# Binding a charged helix and its neighbouring loops on TonB

This site on the energy transducer TonB from Sphingorhabdus poses a problem of mixed chemistry. A short helical stretch displays arginine and glutamate beside valine and leucine, and the nearby loops add acidic groups, a tyrosine and an isoleucine. An antibody Fv that covers the nonpolar side chains also risks stripping water from the charged ones.

Target sequence: MAMKPILYTGICAAMLCAAPCSASSAEGSGVASSVEAITADYPVRALREGRQGTVIVQVTVAPDGRPKSCLVSSSSGHADLDRAACTSAMRAGGFPPISAQAGERHYLRKAEFRIEE

Starting Fv: VH: EVQLQESGPSLVKPSQTLSLTCSVTGDSRGILIWSWIRKFPGNKLEYMGYITSGGKTYYHPSLKSRISITRDTSKNQHYLQLSSVTTEDTATYYCANYSGDYWGEGTLVTVSA VL: DIVLTQSPATLSVTPGDSVSLSCRASQSVDDDLHWYQQKSHESPRLLIKYASTLLSGIPSRFSGSGSGTDFTLSINSVETEDFGMYFCQQAKEPISTFGGGTKLEIK

Folding the sequences together gives this model.
């Protein structure tokens, strides 16, 4: 499934005030920056080969709560872990419906792939 | 070189709990997941389950109600407990790393009245 | 569960013969198929990972091929130390399964 990077990732008036700003741009229509941890299925080959990392993904959700797409916002450095994070985030649900006039929403999700403590 | 050694009783009575220890010596720093595997009479191998360095466990579904795999990092040891054993649990028990590069010597456990 | 069927169950050969051992999976395991040798009174020894990758220290007379459901372990010019049991293992699932084994024995 093709994912669209529609979210205003990390950009806030940096060109106007020379200060880096993110996630604060025009949030009047909904929640866009909440990071919730999810449990993702550890890819078996990644587990066997000892690949670890943290992935942050952005899920784009229709007003009715159906996930439409997923984009890797912060990579683990391993494609299989990144893919597993998106797959799991898309399946997990937990996107409540809202008014159709509110438009799409973007949710951040964090997946931890740890073998060590 | 990494070495694994199983230890525990060789005879267990039905309905008791089978308890085995895997002792790991040598440089095991790159090994993060430890497994228990058993070989039945007739050469059938069964992957019983594993434990990660972080303490997460995964078990064969047929054993899930009876199996426990634990670890003691200070002793560099991993443990298998299998409750409510029957004669069907008679096997040679091995510890190994998840990728199968290192195996213990195996220990025969007989379940007999 | 993914079932691995190894054939033949027993293979009797003379040192110097070349042989092929078969492992067939009940469904695709891609290349997540590994081969082990177990000699009498020894632990299993990993020979080949991911269908065709020979482990360090394993003699080059061993090779593996296949993907999906049909896999082959080949031994070019069997040596006396090669007699014993050979098992395949699928590792596509978190808890893997093994084939029933092929016994390689001296004729």
């Amino acid at each position: 499934m093709a994912m669209k990077p529609i979210l205003y990732t990390g950009i806030c008036a940096a060109m106007l005030c020379a200060a880096p700003c993110s996630a604060s741009s025009a949030e009047g229509s909904g929640v866009a920056s909440s990071v919730e941890a999810i449990t993702a299925d550890y890819p078996v080959r990644a587990l066997r080969e000892g690949r670890q990392g943290t992935v942050i993904v952005q899920v784009t959700v229709a007003p009715d709560g159906r996930p439409k797409s997923c984009l890797v916002s912060s990579s683990s450095g391993h494609a299989d872990l990144d893919r597993a994070a998106c797959t799991s985030a898309m399946r997990a649900g937990g996107f409540p419906p809202i008014s159709a006039q509110a438009g799409e929403r973007h949710y951040l999700r964090k997946a931890e792939f740890r073998i060590e403590e | 070189e990494v070495q694994l050694q199983e230890s525990g009783p060789s005879l267990v009575k039905p309905s008791q709990t089978l308890s085995l220890t895997c002792s790991v010596t040598g440089d095991s720093r790159g090994i993060l997941i430890w497994s228990w595997i058993r070989k039945f009479p007739g050469n059938k191998l069964e992957y019983m389950g594993y434990i990660t360095s972080g303490g997460k466990t995964y078990y064969h579904p047929s054993l899930k109600s009876r199996i426990s795999i634990t670890r003691d990092t200070s002793k560099n040891q991993h443990y298998l407990q299998l409750s409510s054993v029957t004669t069907e649990d008679t096997a040679t028990y091995y510890c190994a790393n998840y990728s199968g590069d290192y195996w213990g010597e195996g220990t025969l456990v007989t379940v007999s009245a | 569960d993914i079932v691995l069927t190894q054939s033949p169950a027993t293979l009797s050969v003379t040192p110097g013969d070349s042989v092929s051992l078969s492992c067939r999976a009940s469904q695709s395991v891609d290349d997540d198929l590994h081969w082990y040798q177990q000699k009498s009174h020894e632990s299993p020894r990993l020979l080949i990972k991911y269908a065709s990758t020979l482990l360090s220290g394993i003699p080059s007379r061993f090779s593996g091929s296949g993907s999906g459901t049909d896999f082959t372990l080949s031994i070019n010019s069997v040596e006396t130390e090669d007699f014993g049991m050979y098992f395949c293992q699928q590792a596509k699932e978190p808890i893997s399964t093994f084939g029933g084994g092929t016994k390689l024995e001296i004729k």

Residues are numbered sequentially along each chain, not by an antibody convention. All structures and outcomes here were computed, and none was measured.

In the starting model, the light chain faced the target helix, while the heavy chain reached from target Leu47 and Arg48 to Ile115 and Glu116. Each mutant was made from the running best and compared with it.

## The light chain beside target Arg48

The first substitution was light Ala91→Leu, where the alanine's methyl group rested against target Arg48. The mutant came out far behind in the prediction. It could not be placed reliably on the target, so its contacts are unknown, but leucine may have been too large for the space.

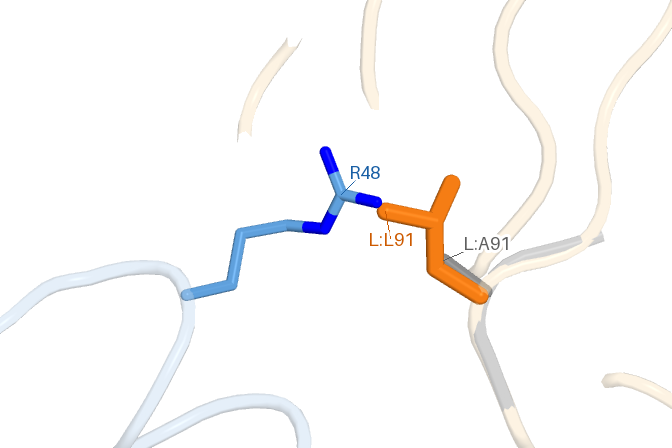
Light Ala91→Leu is overlaid on the earlier pose beside target Arg48, with the old side chain gray, the new one orange and the target blue. Here and below, any dashes link polar atoms that lie close in one sampled model; some don't hold up in repeat predictions, and the text doesn't count them.

Light Ala91→Val replaced the same methyl group next to target Arg48. Predicted affinity was higher, and this mutant became the running best. Valine kept the contact with Arg48. Elsewhere, light Lys49 gained a salt bridge to target Glu49, and the backbone of heavy Ser99 lost its hydrogen bond to target Arg48. The nonpolar stem of an arginine makes a useful packing surface, and valine probably filled a gap there that leucine overfilled.

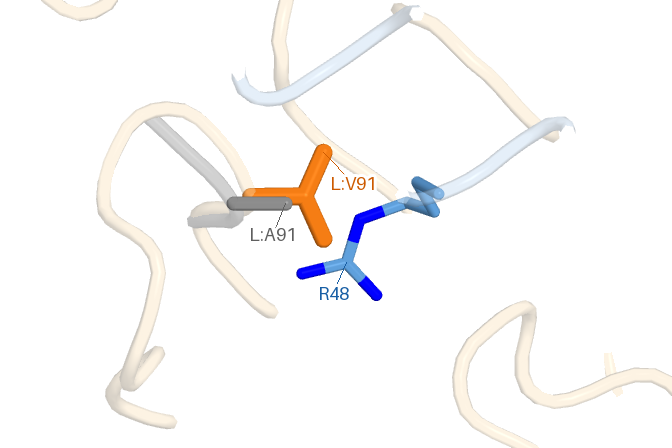
Light Ala91→Val is shown with target Arg48, the old binder overlaid on the new pose.

## The rim of heavy CDR2 and light CDR3

Heavy Tyr59→Ala removed a ring that had no lasting contact with the target. The mutant came out behind in the prediction. Target Ile115 lost its packing with heavy Thr52 and its backbone hydrogen bond with heavy Gly54, although new hydrogen bonds joined heavy Ser53 to the backbone of target Glu116, and the backbone of light Glu93 to target Arg48. The tyrosine may have helped position its loop from outside the interface.

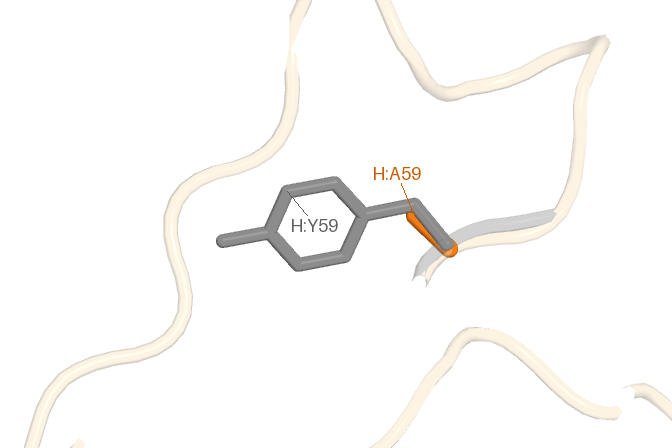
Heavy Tyr59→Ala is shown with no target residue near enough to draw.

Light Glu93→Thr changed a residue that only grazed target Val44 and Arg48. Predicted affinity was about the same, and the substitution was not kept. Threonine brushed the same residues, suggesting that the acid had contributed little.

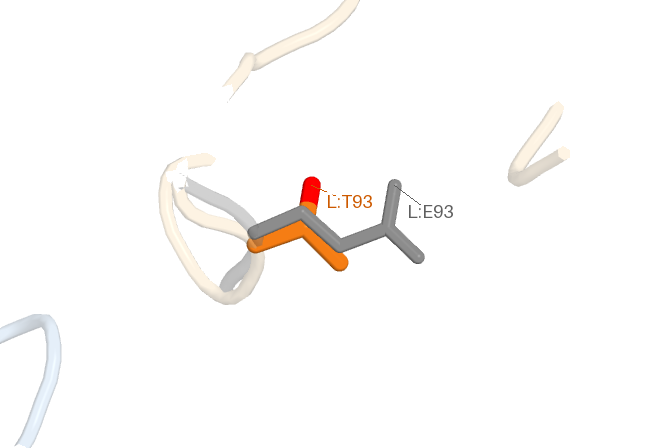
Light Glu93→Thr appears without any target residue in drawing range.

Light Leu55→Met + light Pro94→Tyr altered a leucine with no stable target contact and a proline lying against target Val44. This pair came out ahead in the prediction and was carried forward. Methionine also made no stable contact. Tyrosine, however, lay against target Tyr42, Val44 and Leu47 and hydrogen-bonded to the Tyr42 backbone. A ring tipped with a hydroxyl suits a nonpolar patch bordered by exposed backbone, though this mutant alone could not separate the two substitutions.

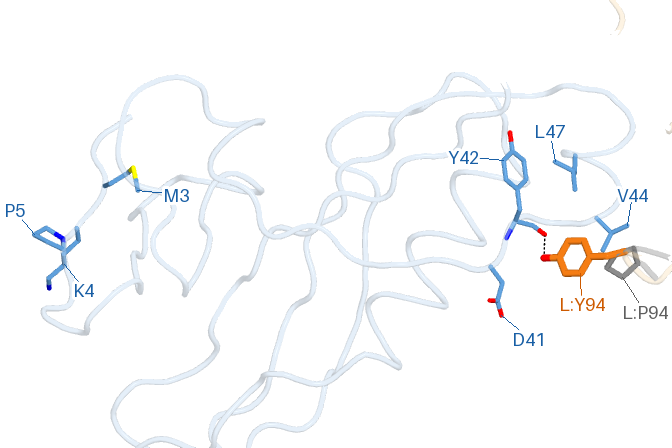
Light Pro94→Tyr is shown among target residues including Asp41, Tyr42, Val44 and Leu47.

Heavy Tyr58→Glu put an acid in place of a ring that made no persistent contact with the target. Predicted affinity was higher, making this the running best. The glutamate found no steady target partner, and light Tyr94 stopped packing against target Tyr42 while keeping its hydrogen bond. These contacts do not explain the gain.

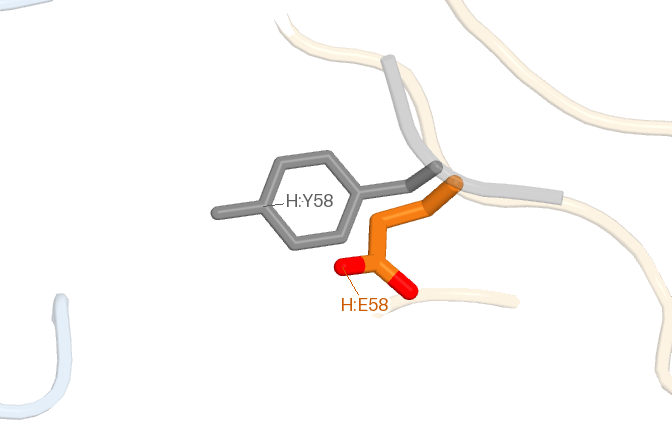
Heavy Tyr58→Glu is shown with no target residue close enough to include.

## The light chain along the target helix

Light Lys49→Tyr + light Tyr94→Asn replaced the framework lysine paired with target Glu49, along with the tyrosine that reached target Tyr42, Val44 and Leu47. In the prediction, the mutant came out far behind. No dependable model of the complex emerged. Losing the charge, losing the ring at position 94, or both could have been responsible.

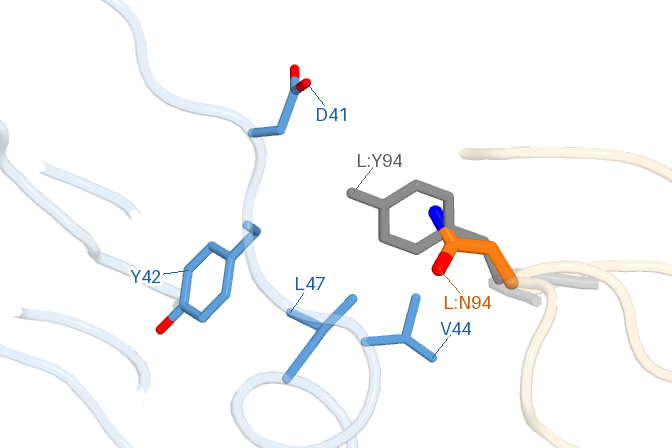
Light Tyr94→Asn is overlaid on the earlier pose near target Asp41, Tyr42, Val44 and Leu47.

In light Asp32→Phe + light Tyr50→Lys, the outgoing aspartate had formed a salt bridge with target Arg45. The tyrosine had rested against target Arg45 and Glu49 and hydrogen-bonded to the latter. Predicted affinity was much lower, and the binding geometry was uncertain. Removing an acid and adding a base near an arginine plausibly spoiled the charge match, but neither substitution can be singled out.

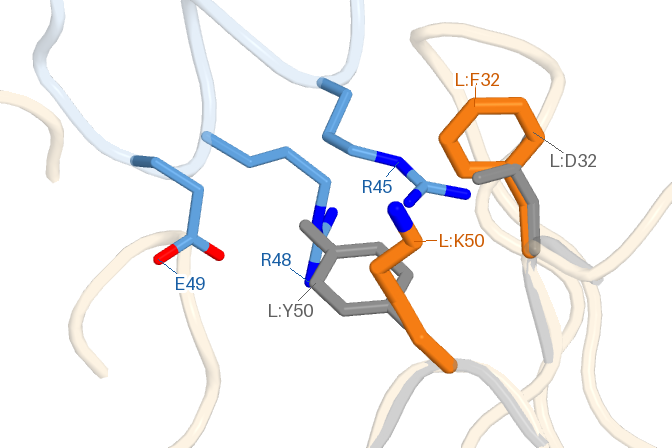
Light Asp32→Phe + light Tyr50→Lys is overlaid on the earlier pose with target Arg45, Arg48 and Glu49.

Light Glu93→Lys reversed the charge of a residue that now only skimmed target Val44. The prediction was essentially unchanged, so the running best stayed. Lysine made the same glancing contact. With glutamate, threonine and lysine faring alike, this side chain probably pointed mostly into solvent.

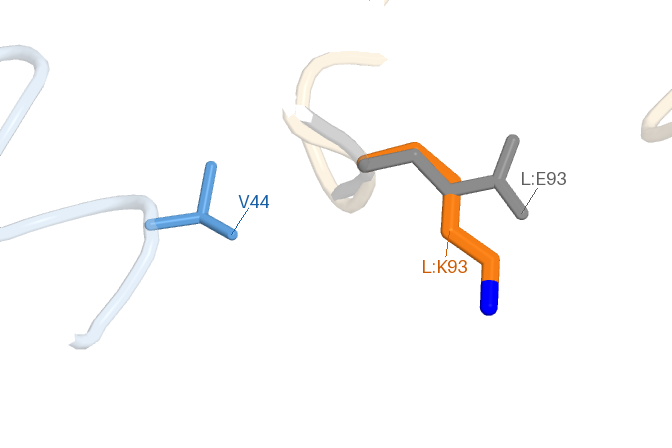
Light Glu93→Lys is shown beside target Val44.

Light Tyr50→Arg exchanged just the ring that spanned target Arg45 and Glu49. This mutant came out behind in the prediction. The new arginine still touched target Arg45, bringing like charges together, and target Glu49 lost both its tyrosine contacts and its salt bridge with light Lys49. The backbone of light Val91 gained a hydrogen bond to target Arg48, and light Tyr94 again lay against target Tyr42. Those gains apparently did not offset the repulsion and the lost contacts.

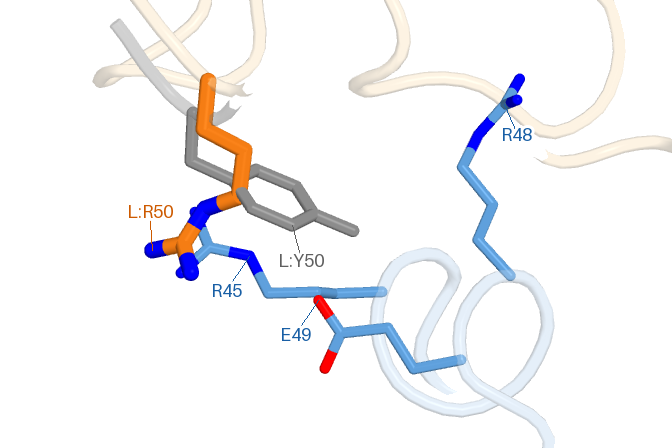
Light Tyr50→Arg is shown with target Arg45, Arg48 and Glu49.

Light Tyr94→Pro restored the starting residue in place of the ring that covered target Val44 and Leu47 and bonded to the Tyr42 backbone. Predicted affinity was far lower. Proline reached only Val44. Because light Met55 remained, this reversal isolated the tyrosine and supported its part in the earlier gain.

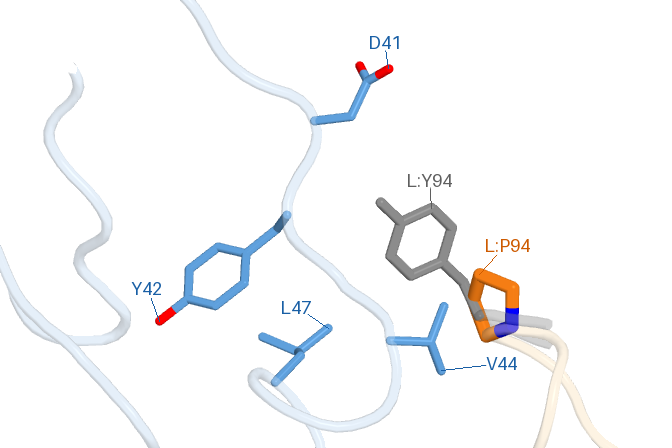
Light Tyr94→Pro is shown near target Asp41, Tyr42, Val44 and Leu47.

Light Glu93→Lys + light Tyr94→Pro changed both the acid at the edge of target Val44 and the ring contacting target Tyr42, Val44 and Leu47. The pair came out behind in the prediction. Proline again touched only Val44, while lysine grazed target Val44 and Arg48. The missing ring likely accounted for the loss, but the contacts do not show why it was milder than with proline alone.

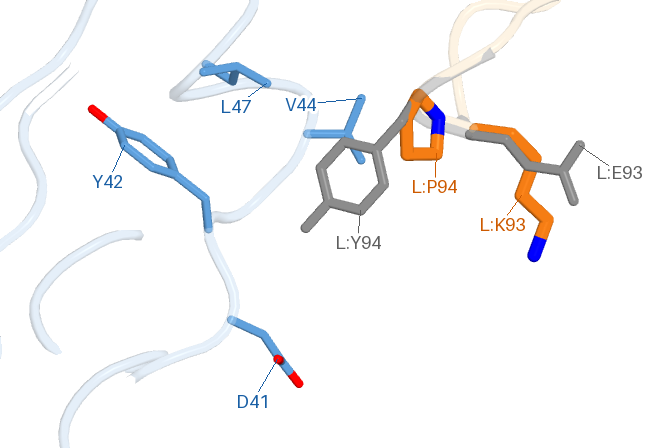
Light Glu93→Lys + light Tyr94→Pro appears with target Asp41, Tyr42, Val44 and Leu47.

Light Asp32→Gly + light Glu93→Pro removed one acid that paired with target Arg45 and another that scarcely met target Val44. The result was a much lower predicted affinity. Glycine held no steady contact, and proline stayed at the fringe of Val44. The lost salt bridge is a plausible cause, although glycine and proline can each reshape a loop, and neither was tested alone.

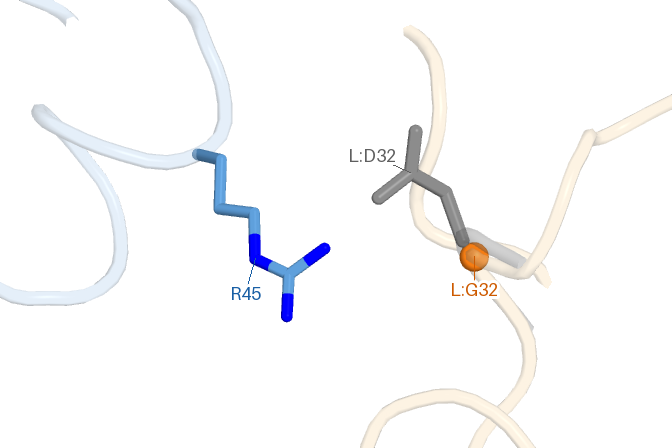
Light Asp32→Gly is shown beside target Arg45.

## The CDR3 loops around target Leu47

Heavy Tyr98→Arg + light Val91→Ile altered two residues that lay against target Arg48. The tyrosine also touched target Leu47 and hydrogen-bonded to Arg48 through its own backbone. The mutant came out far behind in the prediction, with no trustworthy placement on the target. The new arginine may have repelled Arg48, and isoleucine, like leucine, may have crowded it.

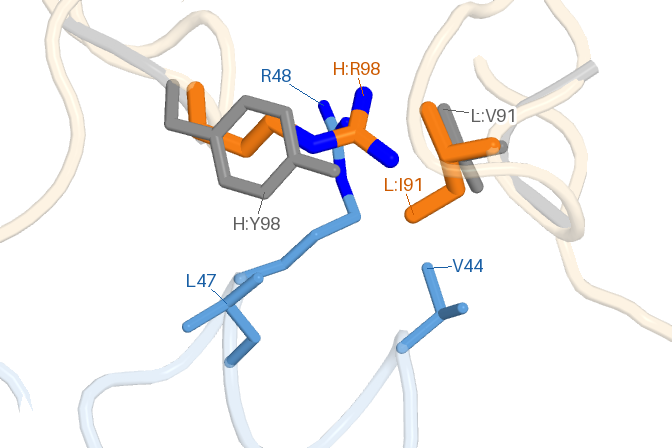
Heavy Tyr98→Arg + light Val91→Ile is overlaid on the earlier pose with target Val44, Leu47 and Arg48.

Light Tyr94→Ser put a small hydroxyl side chain where tyrosine had contacted target Val44, Leu47 and the Tyr42 backbone. Predicted affinity was lower. Serine kept only the Val44 contact, suggesting that the ring both covered nonpolar surface and carried its hydroxyl far enough to reach the backbone.

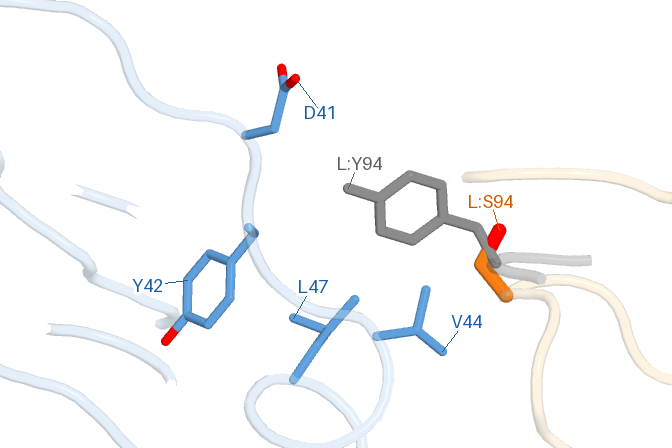
Light Tyr94→Ser is shown with target Asp41, Tyr42, Val44 and Leu47.

## The target loop around Ile115

Heavy Gly54→Tyr + light Lys92→Leu replaced a glycine hydrogen-bonded, backbone to backbone, with target Ile115, and a lysine that just brushed target Val44. The pair came out behind in the prediction. Leucine remained marginal. Tyrosine spread along target Arg114 to Glu117, hydrogen-bonding to Arg114 and the Glu116 backbone, but Ile115 lost its backbone bond and its packing with heavy Thr52. The ring may have displaced a close fit that was worth more than the added surface, though the light substitution could also have contributed.

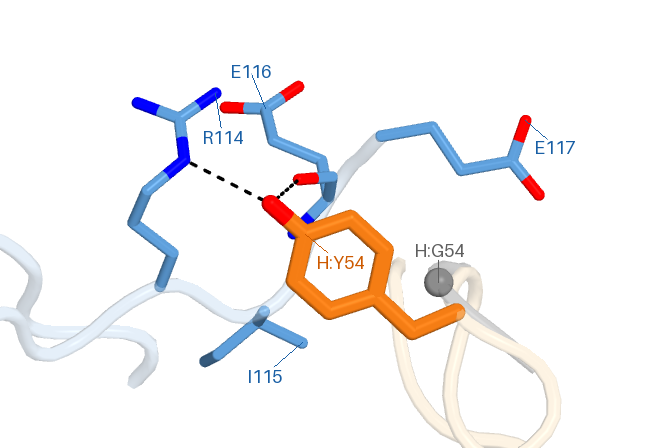
Heavy Gly54→Tyr is shown with target Arg114, Ile115, Glu116 and Glu117.

## The interface as a whole

The best design carried heavy Tyr58→Glu + light Leu55→Met + light Ala91→Val + light Pro94→Tyr. It came out far ahead of the start in the prediction, and its interface was modelled with confidence.

Final Fv: VH: EVQLQESGPSLVKPSQTLSLTCSVTGDSRGILIWSWIRKFPGNKLEYMGYITSGGKTEYHPSLKSRISITRDTSKNQHYLQLSSVTTEDTATYYCANYSGDYWGEGTLVTVSA VL: DIVLTQSPATLSVTPGDSVSLSCRASQSVDDDLHWYQQKSHESPRLLIKYASTLMSGIPSRFSGSGSGTDFTLSINSVETEDFGMYFCQQVKEYISTFGGGTKLEIK

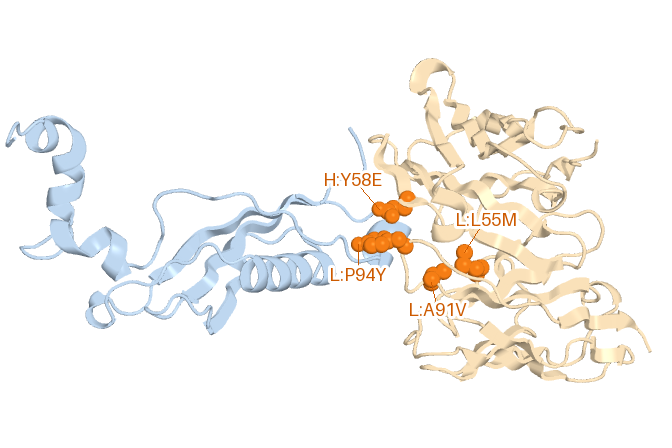
The final complex shows the target in pale blue and the binder in pale orange, with side chains changed from the start as orange spheres.

The predictions favored a binder that matched the helix's charges while covering its nonpolar surface. The clearest preferences were tyrosine at light 94, reaching target Val44, Leu47 and the Tyr42 backbone, and a compact valine at light 91 against target Arg48. Acids at light 31 and 32 met target Arg45, lysine at light 49 met target Glu49, and a neutral tyrosine at light 50 spanned both charges. On the heavy chain, Tyr98 covered target Leu47 and Arg48, while Leu32, Ile33, Thr52 and Gly54 held target Ile115. Many of these roles rest on modelled contacts or paired substitutions rather than single tests.

Away from direct contact, the predictions preferred glutamate over tyrosine at heavy 58 and tyrosine over alanine at heavy 59, while light 93 tolerated either charge. They argued against adding positive charge beside the helix's arginines, going larger than valine at light 91, shrinking light 94, or giving up the backbone bond to target Ile115 for a broader contact.